# Editing an antibody Fv against a secreted protein

The target is a secreted protein, or possibly one domain of it. Its site combines the surface of several strands with neighbouring loops.

Target sequence: MTLPIGSYVVEIRTGRVGTLMGREGPYVQIRPLGGGREWDVEPDGVREATSAERLSAATAHVNARSRGEVP

Starting antibody Fv: VH: EVQLQQSGAELVKAGASVKLSCPASGLSPDLPLAHWVKQRPEQGLEWIGRINTLSGSTKFDPKFQGKATITADTSSNTAYLQLSSLTSEDTAVYYCARLEDGGLAYWGQGTTLTVSS VL: DIQMTQSSSSFSVSLGDRVTITCKATEDIRKYLAWYQQKPGSAPRLLISGASTLQTGVPSRFSGSGSGKDYTLSITSLQTEDVATYYCQQDSKTPFTFGGGTKLEIK

This is the structural model for those sequences.
């Protein structure tokens, strides 16, 4: 996987969307939308998020923030 | 040309704190992982920890928890190492380095810290 | 934590020799291993990453091999400029520990 840092990615096993933050040892680091603790995934377990997935995740985050469920 | 120009040598009294800096120039923005490594006189290399300079995320060797704090300034691409409650055991050369493709490919020149009583 | 052991702290060697430096991990590190060269008064220099990937500008007389817990750095036809201390480091799991180092000395 050669996506640039900042790319929207999805963890294949869970469907979790985040942004690619780095590569270290056997892992890539993914940051959840809106920030928070990064998590490690092996490169084969991650793919580039589709436009629909990026929009859906961004919309869900904005909606949660409007309802006060996240900062 | 990639350069990691570490701050100059420090002579500091026991019990004080010190903050060392490692600005990077010429480095790709896709290489955000900055590491700190300790080397005591005539001794081997010890990994202290690293920071992602874009996210601020850190990882440390547990034996440096409470001794070392690693921070970064994203806009200046600078990593910092702060050492607290200094003792003679902290007298060492401190290197910063940047990770590329599975290895610490770029190294600073090292900062010599001498802790006096 | 993964401990990295370099069984020899020093070797006394002759120019032109083949030298093999070993590094052993306490658990499988899946080839997430790097080798560094350090000369007195200088920062370490990355030679090999991923157990066997030679870095740009490193002479081809250097090579790395190994898998699992056991790794080697080989230098063929030793040159005077190869007199240095060599460290392994694993990047399989934090903390990313170094081996104790192996110093080469010309006899």
């Amino acid at each position: 996987m050669t996506l640039p840092i900042g790319s929207y990615v999805v963890e294949i096993r869970t469907g979790r969307v985040g942004t690619l933050m780095g590569r270290e040892g056997p892992y890539v680091q993914i940051r959840p939308l809106g920030g928070g603790r990064e998590w490690d995934v092996e490169p084969d377990g991650v793919r580039e998020a589709t436009s629909a997935e990026r929009l859906s995740a961004a919309t869900a985050h904005v909606n949660a923030r409007s309802r006060g469920e996240v900062p | 040309e990639v350069q990691l120009q570490q701050s100059g040598a420090e002579l500091v009294k026991a019990g004080a704190s010190v903050k060392l800096s490692c600005p990077a120039s010429g480095l790709s923005p896709d290489l955000p992982l900055a590491h700190w490594v300790k080397q005591r006189p005539e001794q081997g290399l010890e990994w202290i920890g690293r920071i992602n300079t874009l996210s601020g995320s850190t990882k440390f060797d547990p034996k440096f928890q409470g001794k070392a704090t690693i921070t970064a300034d994203t806009s200046s691409n600078t990593a910092y190492l702060q050492l607290s409650s200094l003792t003679s055991e902290d007298t060492a050369v401190y290197y910063c380095a940047r990770l590329e493709d599975g290895g610490l490919a770029y190294w600073g020149q090292g900062t010599t810290l001498t802790v006096s009583s | 934590d993964i401990q990295m052991t370099q069984s020899s702290s020093s070797f006394s060697v002759s120019l032109g020799d083949r030298v093999t430096i070993t590094c052993k991990a306490t658990e499988d590190i899946r080839k997430y291993l790097a080798w560094y060269q350090q000369k007195p008064g200088s920062a370490p220099r990355l030679l090999i990453s991923g157990a066997s990937t030679l870095q740009t500008g490193v002479p081809s007389r250097f090579s790395g091999s190994g898998s699992g817990k056991d790794y080697t750095l080989s230098i063929t036809s030793l040159q005077t400029e190869d007199v240095a201390t060599y460290y392994c480091q694993q990047d399989s799991k934090t903390p990313f520990t170094f081996g104790g180092g192996t110093k080469l000395e010309i006899k």

Numbering runs sequentially along each chain, and binder residues are marked VH or VL. All structures and outcomes were computed, not measured.

In the starting model, VH R50 and VH K59 formed salt bridges with target E24, while VH L99 and VL F96 packed against it. VL Y32 lay on target G25 and P26, and VH S55 and VH S57 hydrogen-bonded to target E38.

## VH R to K at position 50, N to K at 52 and S to G at 55; VL Y to R at 32

The predicted call on these edits was much worse than the start. They replaced the arginine paired with target E24, the hydrogen bonds to the M21 backbone and E38, and the ring lying on G25 and P26. The variant could not be placed reliably, and no single edit could be blamed.

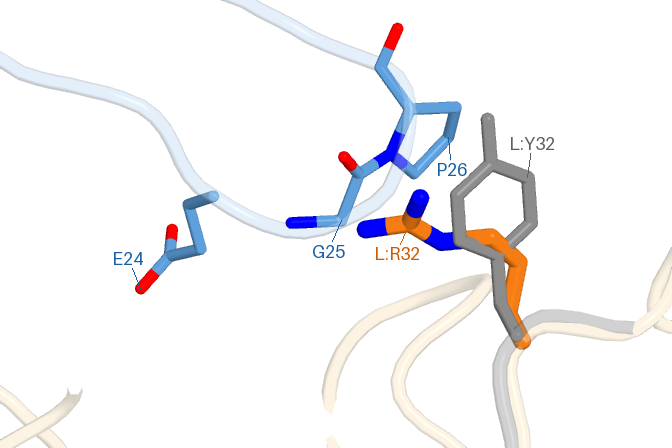
VL Y to R at position 32, overlaid on the earlier pose near target E24, G25 and P26, with the old side chain gray, the new one orange and target residues blue. Throughout, dashed lines are the polar contacts of just the one model drawn; a bond that most other predictions lack is treated as absent in the text.

## VH L to Y at position 99

With tyrosine here, modelled binding rose sharply. Leucine had only packed against target E24. Tyrosine kept that packing and added a hydrogen bond to the backbone of G25. Glycine has no side chain to shield its backbone, which probably suited a ring tipped with a hydroxyl. This became the best design so far.

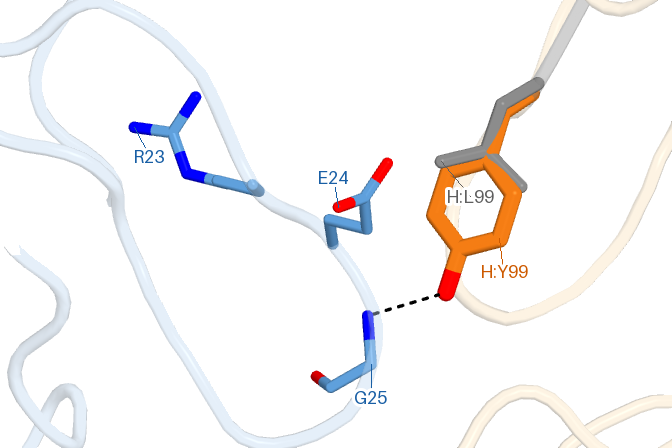
VH L to Y at position 99, with target R23, E24 and G25.

## VH S to H at position 55

Carrying histidine, the binder formed a far weaker predicted interaction than the best design so far. Histidine kept serine's hydrogen bond to target E38 and added packing on M21 and R31, while VH L54 also settled against M21. The contacts alone did not explain the loss, though the ring may have crowded the site.

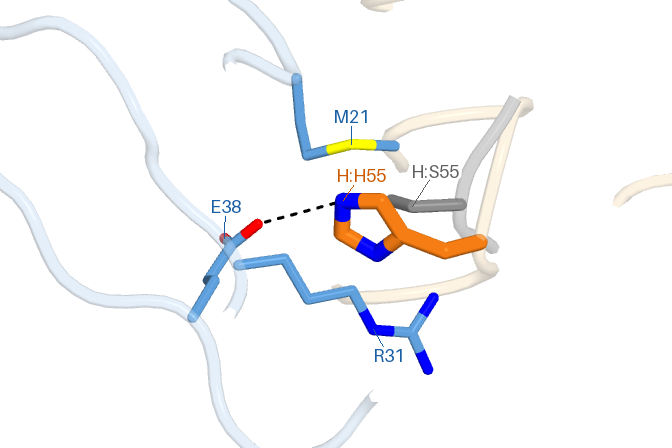
VH S to H at position 55, with target M21, R31 and E38.

## VH S to M at position 55

The binder bearing methionine underperformed the best design so far in the prediction. It traded the hydrogen bond to target E38 for packing on M21, R31 and E38. VH N52 gained a hydrogen bond to Q29 and VH L54 packed on M21, yet extra contact again brought no benefit.

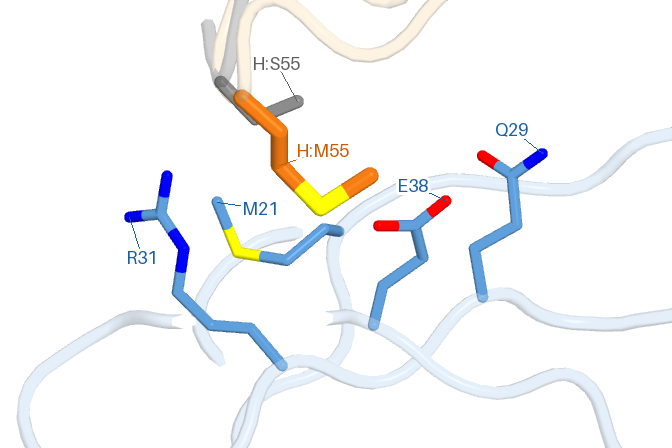
VH S to M at position 55, with target M21, Q29, R31 and E38.

## VH R to V at position 50 and S to F at 55; VL Y to S at 32 and F to R at 96

This binder was a much weaker predicted hit than the best design so far. No dependable pose emerged. The edits removed a salt bridge to target E24, a hydrogen bond to E38 and the aromatic rings covering E24 to P26, any of which could have mattered.

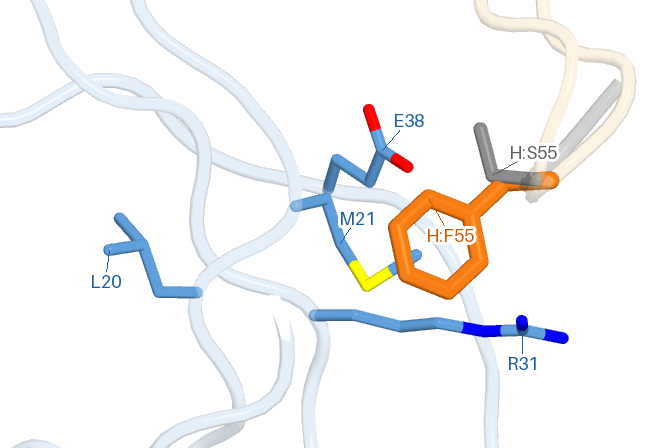
VH S to F at position 55, overlaid on the earlier pose near target M21, R31 and E38.

## VH R to N at position 50 and S to F at 55; VL D to T at 91 and S to K at 92

The computed consequence was greatly weakened binding. The modelled placement was again uncertain. The replaced VL residues had only grazed the target around P26, so suspicion fell more on the lost VH R50 salt bridge and the bulky VH F55.

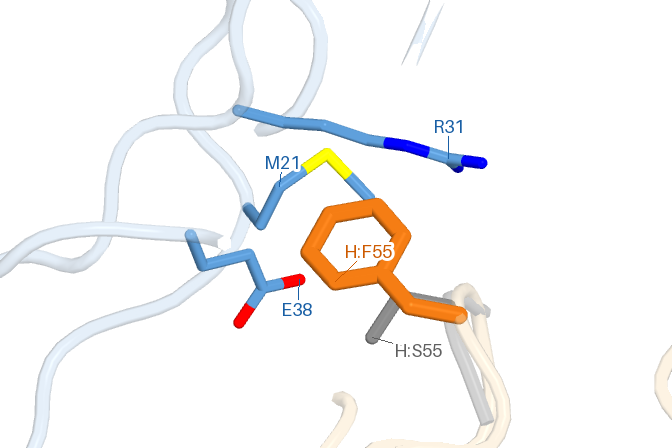
VH S to F at position 55, superimposed on the earlier pose beside target M21, R31 and E38.

## VH P to V at position 29, D to T at 30 and L to F at 33; VL S to T at 92

Here the prediction showed essentially no difference. VH F33 spread across target G22, R23 and E24, where leucine had packed only on E24. VH T30 lost aspartate's hydrogen bond to the I5 backbone, while VH V29 and VL T92 stayed peripheral. Gains and losses may have cancelled, and the edits were not kept.

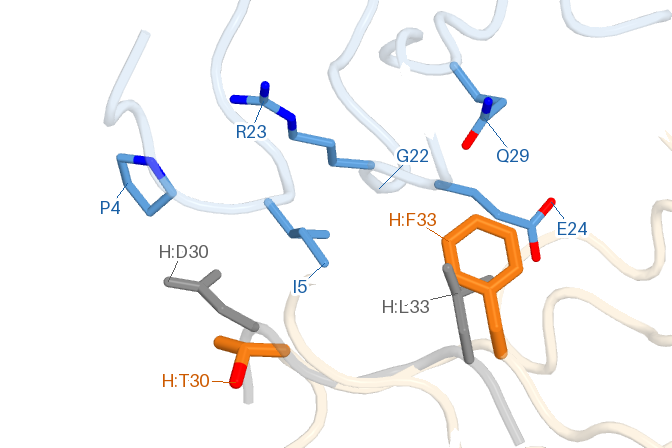
VH L to F at position 33 and D to T at 30, with target I5, G22, R23 and E24.

## VH S to D at position 55

With aspartate here, modelled binding dropped. It packed on target M21, R31 and E38, but replaced serine's hydrogen bond with a negative charge beside E38. Repulsion probably contributed. Since histidine and methionine had also lost ground, a broader inference was that this position disfavored side chains larger than serine.

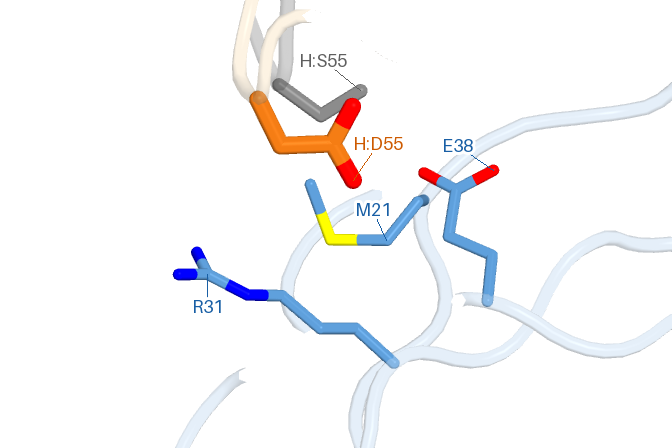
VH S to D at position 55, with target M21, R31 and E38.

## VH P to K at position 29, R to L at 50, L to F at 54 and Y to V at 99

Carrying these edits, the binder was expected to interact far more weakly than the best design so far. It had no trustworthy pose. VH P29 and VH L54 had been marginal contacts, so the likelier costs were losing the VH R50 salt bridge to target E24 and the VH Y99 hydrogen bond to G25.

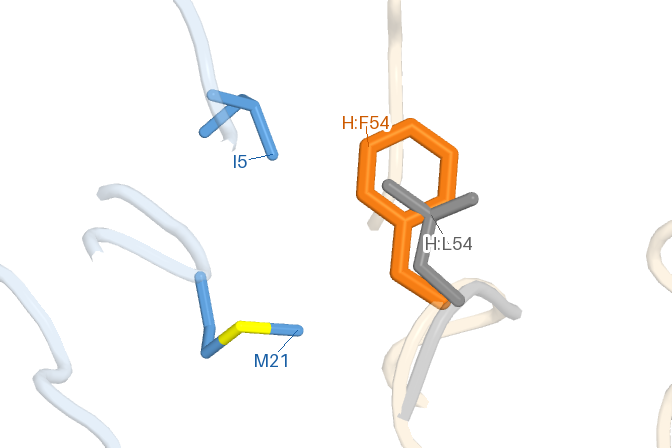
VH L to F at position 54, overlaid on the earlier pose near target I5 and M21.

## VH P to Y at position 32, S to F at 57 and Y to H at 99; VL R to E at 30

This binder fell well short of the best design so far in the prediction. Its position on the target was unresolved. Large rings replaced small residues near target M21 and E38, VH Y99 was lost, and an acid replaced the arginine paired with E42. Each was a plausible liability.

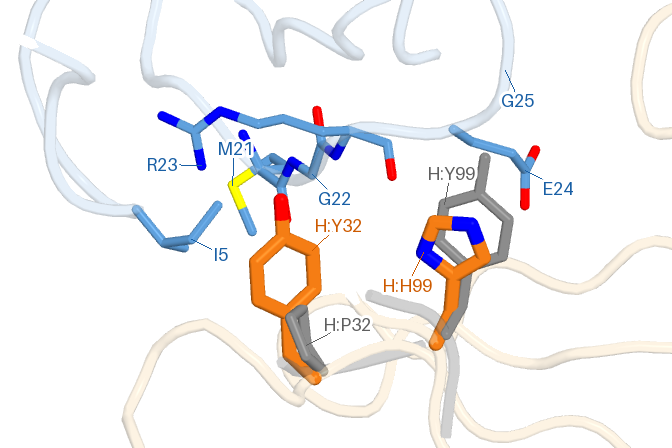
VH P to Y at position 32 and Y to H at 99, overlaid on the earlier pose near target I5 and M21 to G25.

## VH L to H at position 33 and S to A at 57

This binder was a stronger predicted hit than the best design so far. VH H33 kept leucine's packing on target E24, extended it to G22 and hydrogen-bonded to Q29. VH A57 packed on E38, which serine had by then only brushed. A polar ring plausibly suited the glutamine, but the edits' contributions were not separated. Both were carried forward.

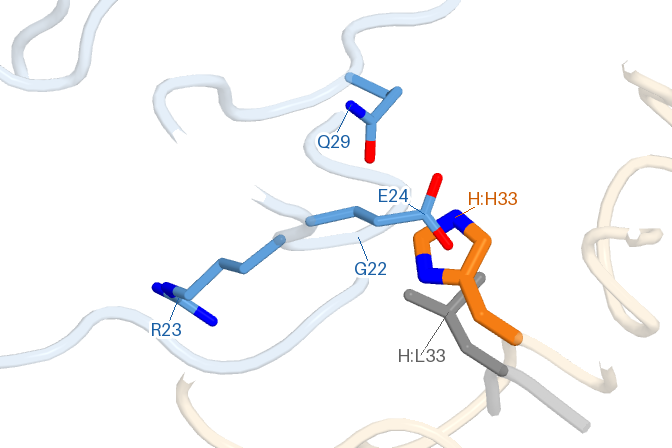
VH L to H at position 33, with target G22, R23, E24 and Q29.

## VH H to Y at position 33

The computed consequence of tyrosine was preserved binding. Like histidine, it packed on target G22 and E24 and hydrogen-bonded to Q29, suggesting that either polar ring could serve. The VH H35 hydrogen bond to E24 and VH A57 packing on E38 disappeared without an evident net cost. Histidine stayed.

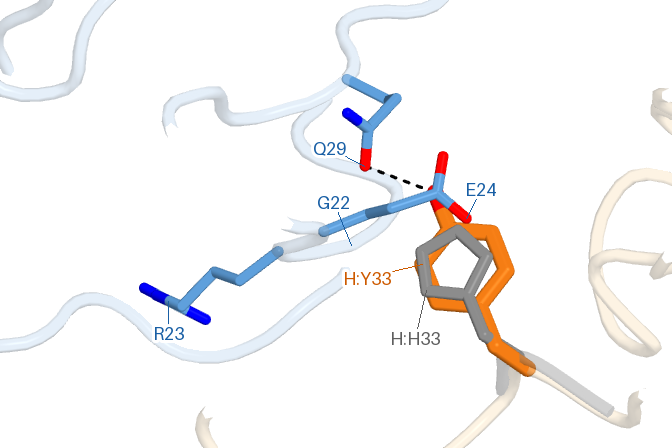
VH H to Y at position 33, with target G22, R23, E24 and Q29.

## VL D to N at position 91 and S to D at 92

The predicted call on this pair was no real change. Before and after, these positions only skimmed target G25 to Y27. Moving a negative charge between such loose contacts apparently mattered little, and neither edit was kept.

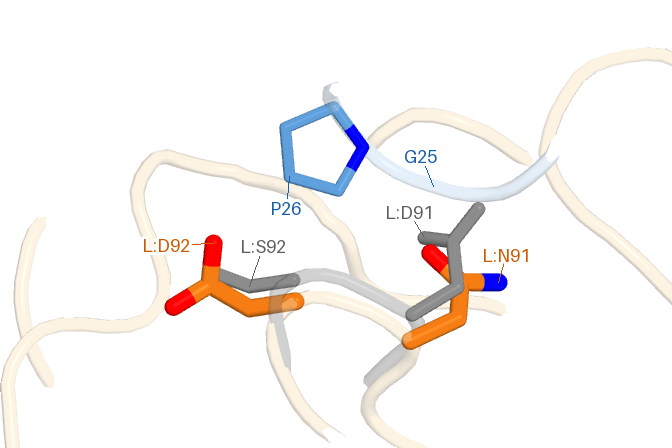
VL D to N at position 91 and S to D at 92, with target G25 and P26.

## VH D to P at position 30 and L to V at 54; VL D to L at 91 and F to W at 96

With these edits, modelled binding dropped steeply. VH P30 lost aspartate's packing and backbone hydrogen bond with target I5, and VH V54 no longer packed there either. VL L91 stayed marginal, while VL W96 extended its packing from E24 to G25. Releasing I5 may have hurt, as may proline's constraint on the loop.

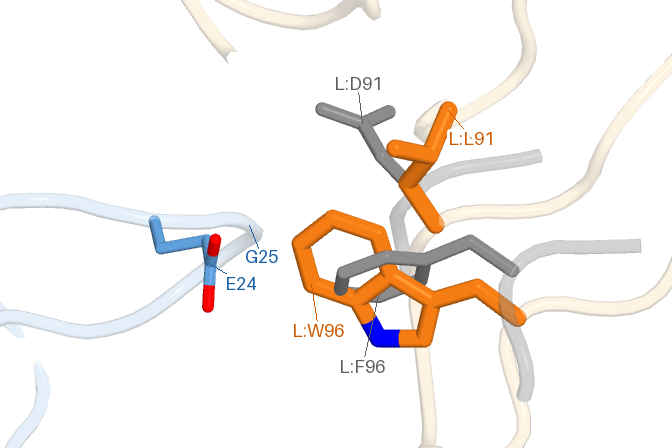
VL F to W at position 96 and D to L at 91, with target E24 and G25.

## VH L to M at position 31 and S to G at 55; VL D to Y at 91 and F to W at 96

Carrying these edits, the binder formed a stronger predicted interaction than the best design so far. VL Y91 packed on target G25, which aspartate had only grazed, and VL W96 maintained packing on E24. VH G55 gave up serine's contacts with M21 and E38, but VH N52 gained a hydrogen bond to E38. VH position 31 made no stable contact either way.

VH D30 lost its hold on I5, so that contact appeared dispensable. No edit could take sole credit, and all four were carried forward.

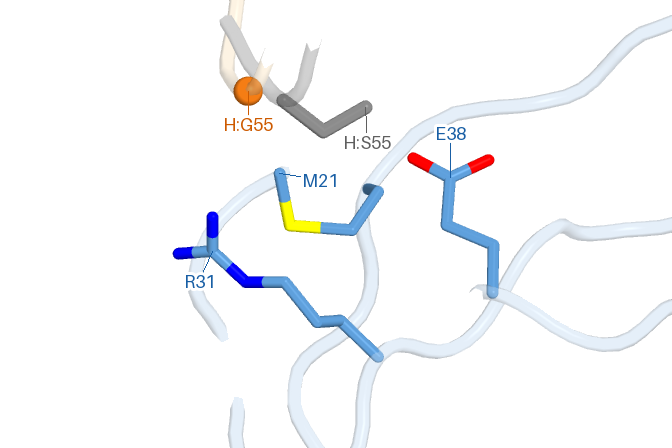
VH S to G at position 55, with target M21, R31 and E38.

## VH H to L at position 33 and Y to L at 99

The binder bearing both original leucines greatly underperformed the best design so far in the prediction. Both still packed on target E24, but the hydrogen bonds to Q29 and the G25 backbone vanished, as did those from VH H35 to E24 and VH N52 to E38. Hydrophobic packing alone seemed a poor substitute for polar rings.

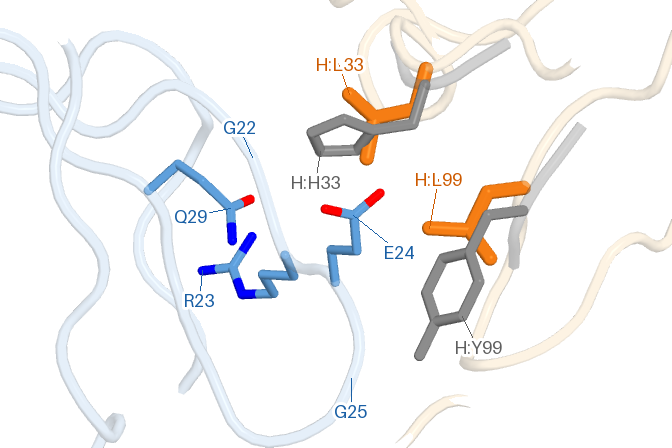
VH H to L at position 33 and Y to L at 99, with target G22 to G25 and Q29.

## VH R to P at position 50

The binder with proline was a far weaker predicted hit than the best design so far. The salt bridge to target E24 disappeared and the pose shifted, pulling VH H33 from G22 and Q29 and VH A57 from E38. Arginine probably anchored the interface, although proline may also have distorted the backbone.

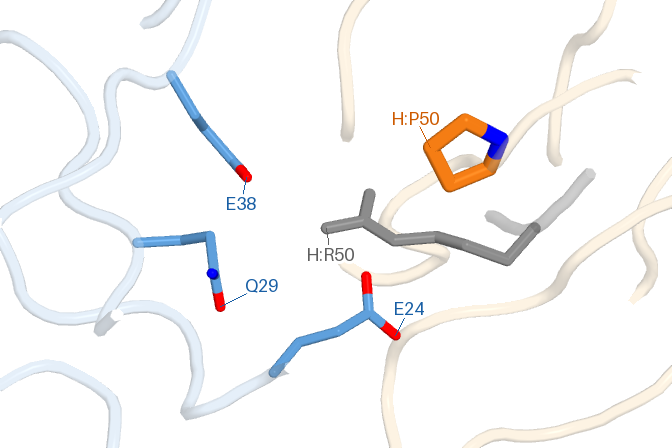
VH R to P at position 50, with target E24, Q29 and E38.

## The resulting design

The best design overall carried VH M31, H33, G55, A57 and Y99, with VL Y91 and W96. Its interface was modelled with confidence, and its predicted binding far exceeded that of the start.

Final sequence: VH: EVQLQQSGAELVKAGASVKLSCPASGLSPDMPHAHWVKQRPEQGLEWIGRINTLGGATKFDPKFQGKATITADTSSNTAYLQLSSLTSEDTAVYYCARYEDGGLAYWGQGTTLTVSS VL: DIQMTQSSSSFSVSLGDRVTITCKATEDIRKYLAWYQQKPGSAPRLLISGASTLQTGVPSRFSGSGSGKDYTLSITSLQTEDVATYYCQQYSKTPWTFGGGTKLEIK

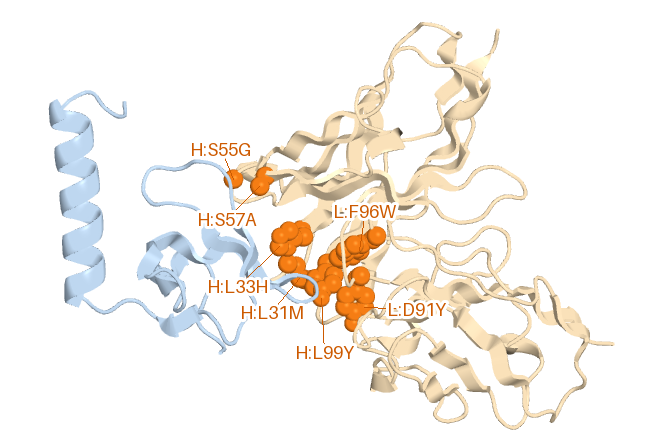
The final complex, with the target pale blue, the binder pale orange and side chains that differ from the start as orange spheres.

## What this target wants from a binder

The predictions favored an interface centred on target E24 and G25. Tyrosine at VH 99, packing on E24 and bonding to the G25 backbone, gave the clearest isolated gain. Arginine at VH 50 supplied the salt bridge to E24, and every design replacing it fared far worse, though only proline was tested alone.

Around this core, they favored histidine or tyrosine at VH 33 to reach target Q29, and serine or glycine at VH 55. The best model also had aromatic rings at VL 32, 91 and 96 covering E24 to P26, and salt bridges from VH K59 to D40 and VL R30 to E42. None of these last contacts was tested individually.

The predictions argued against bulk or negative charge at VH 55, against returning to leucine at VH 99, and against replacing several core contacts at once. More contact did not by itself mean better predicted binding.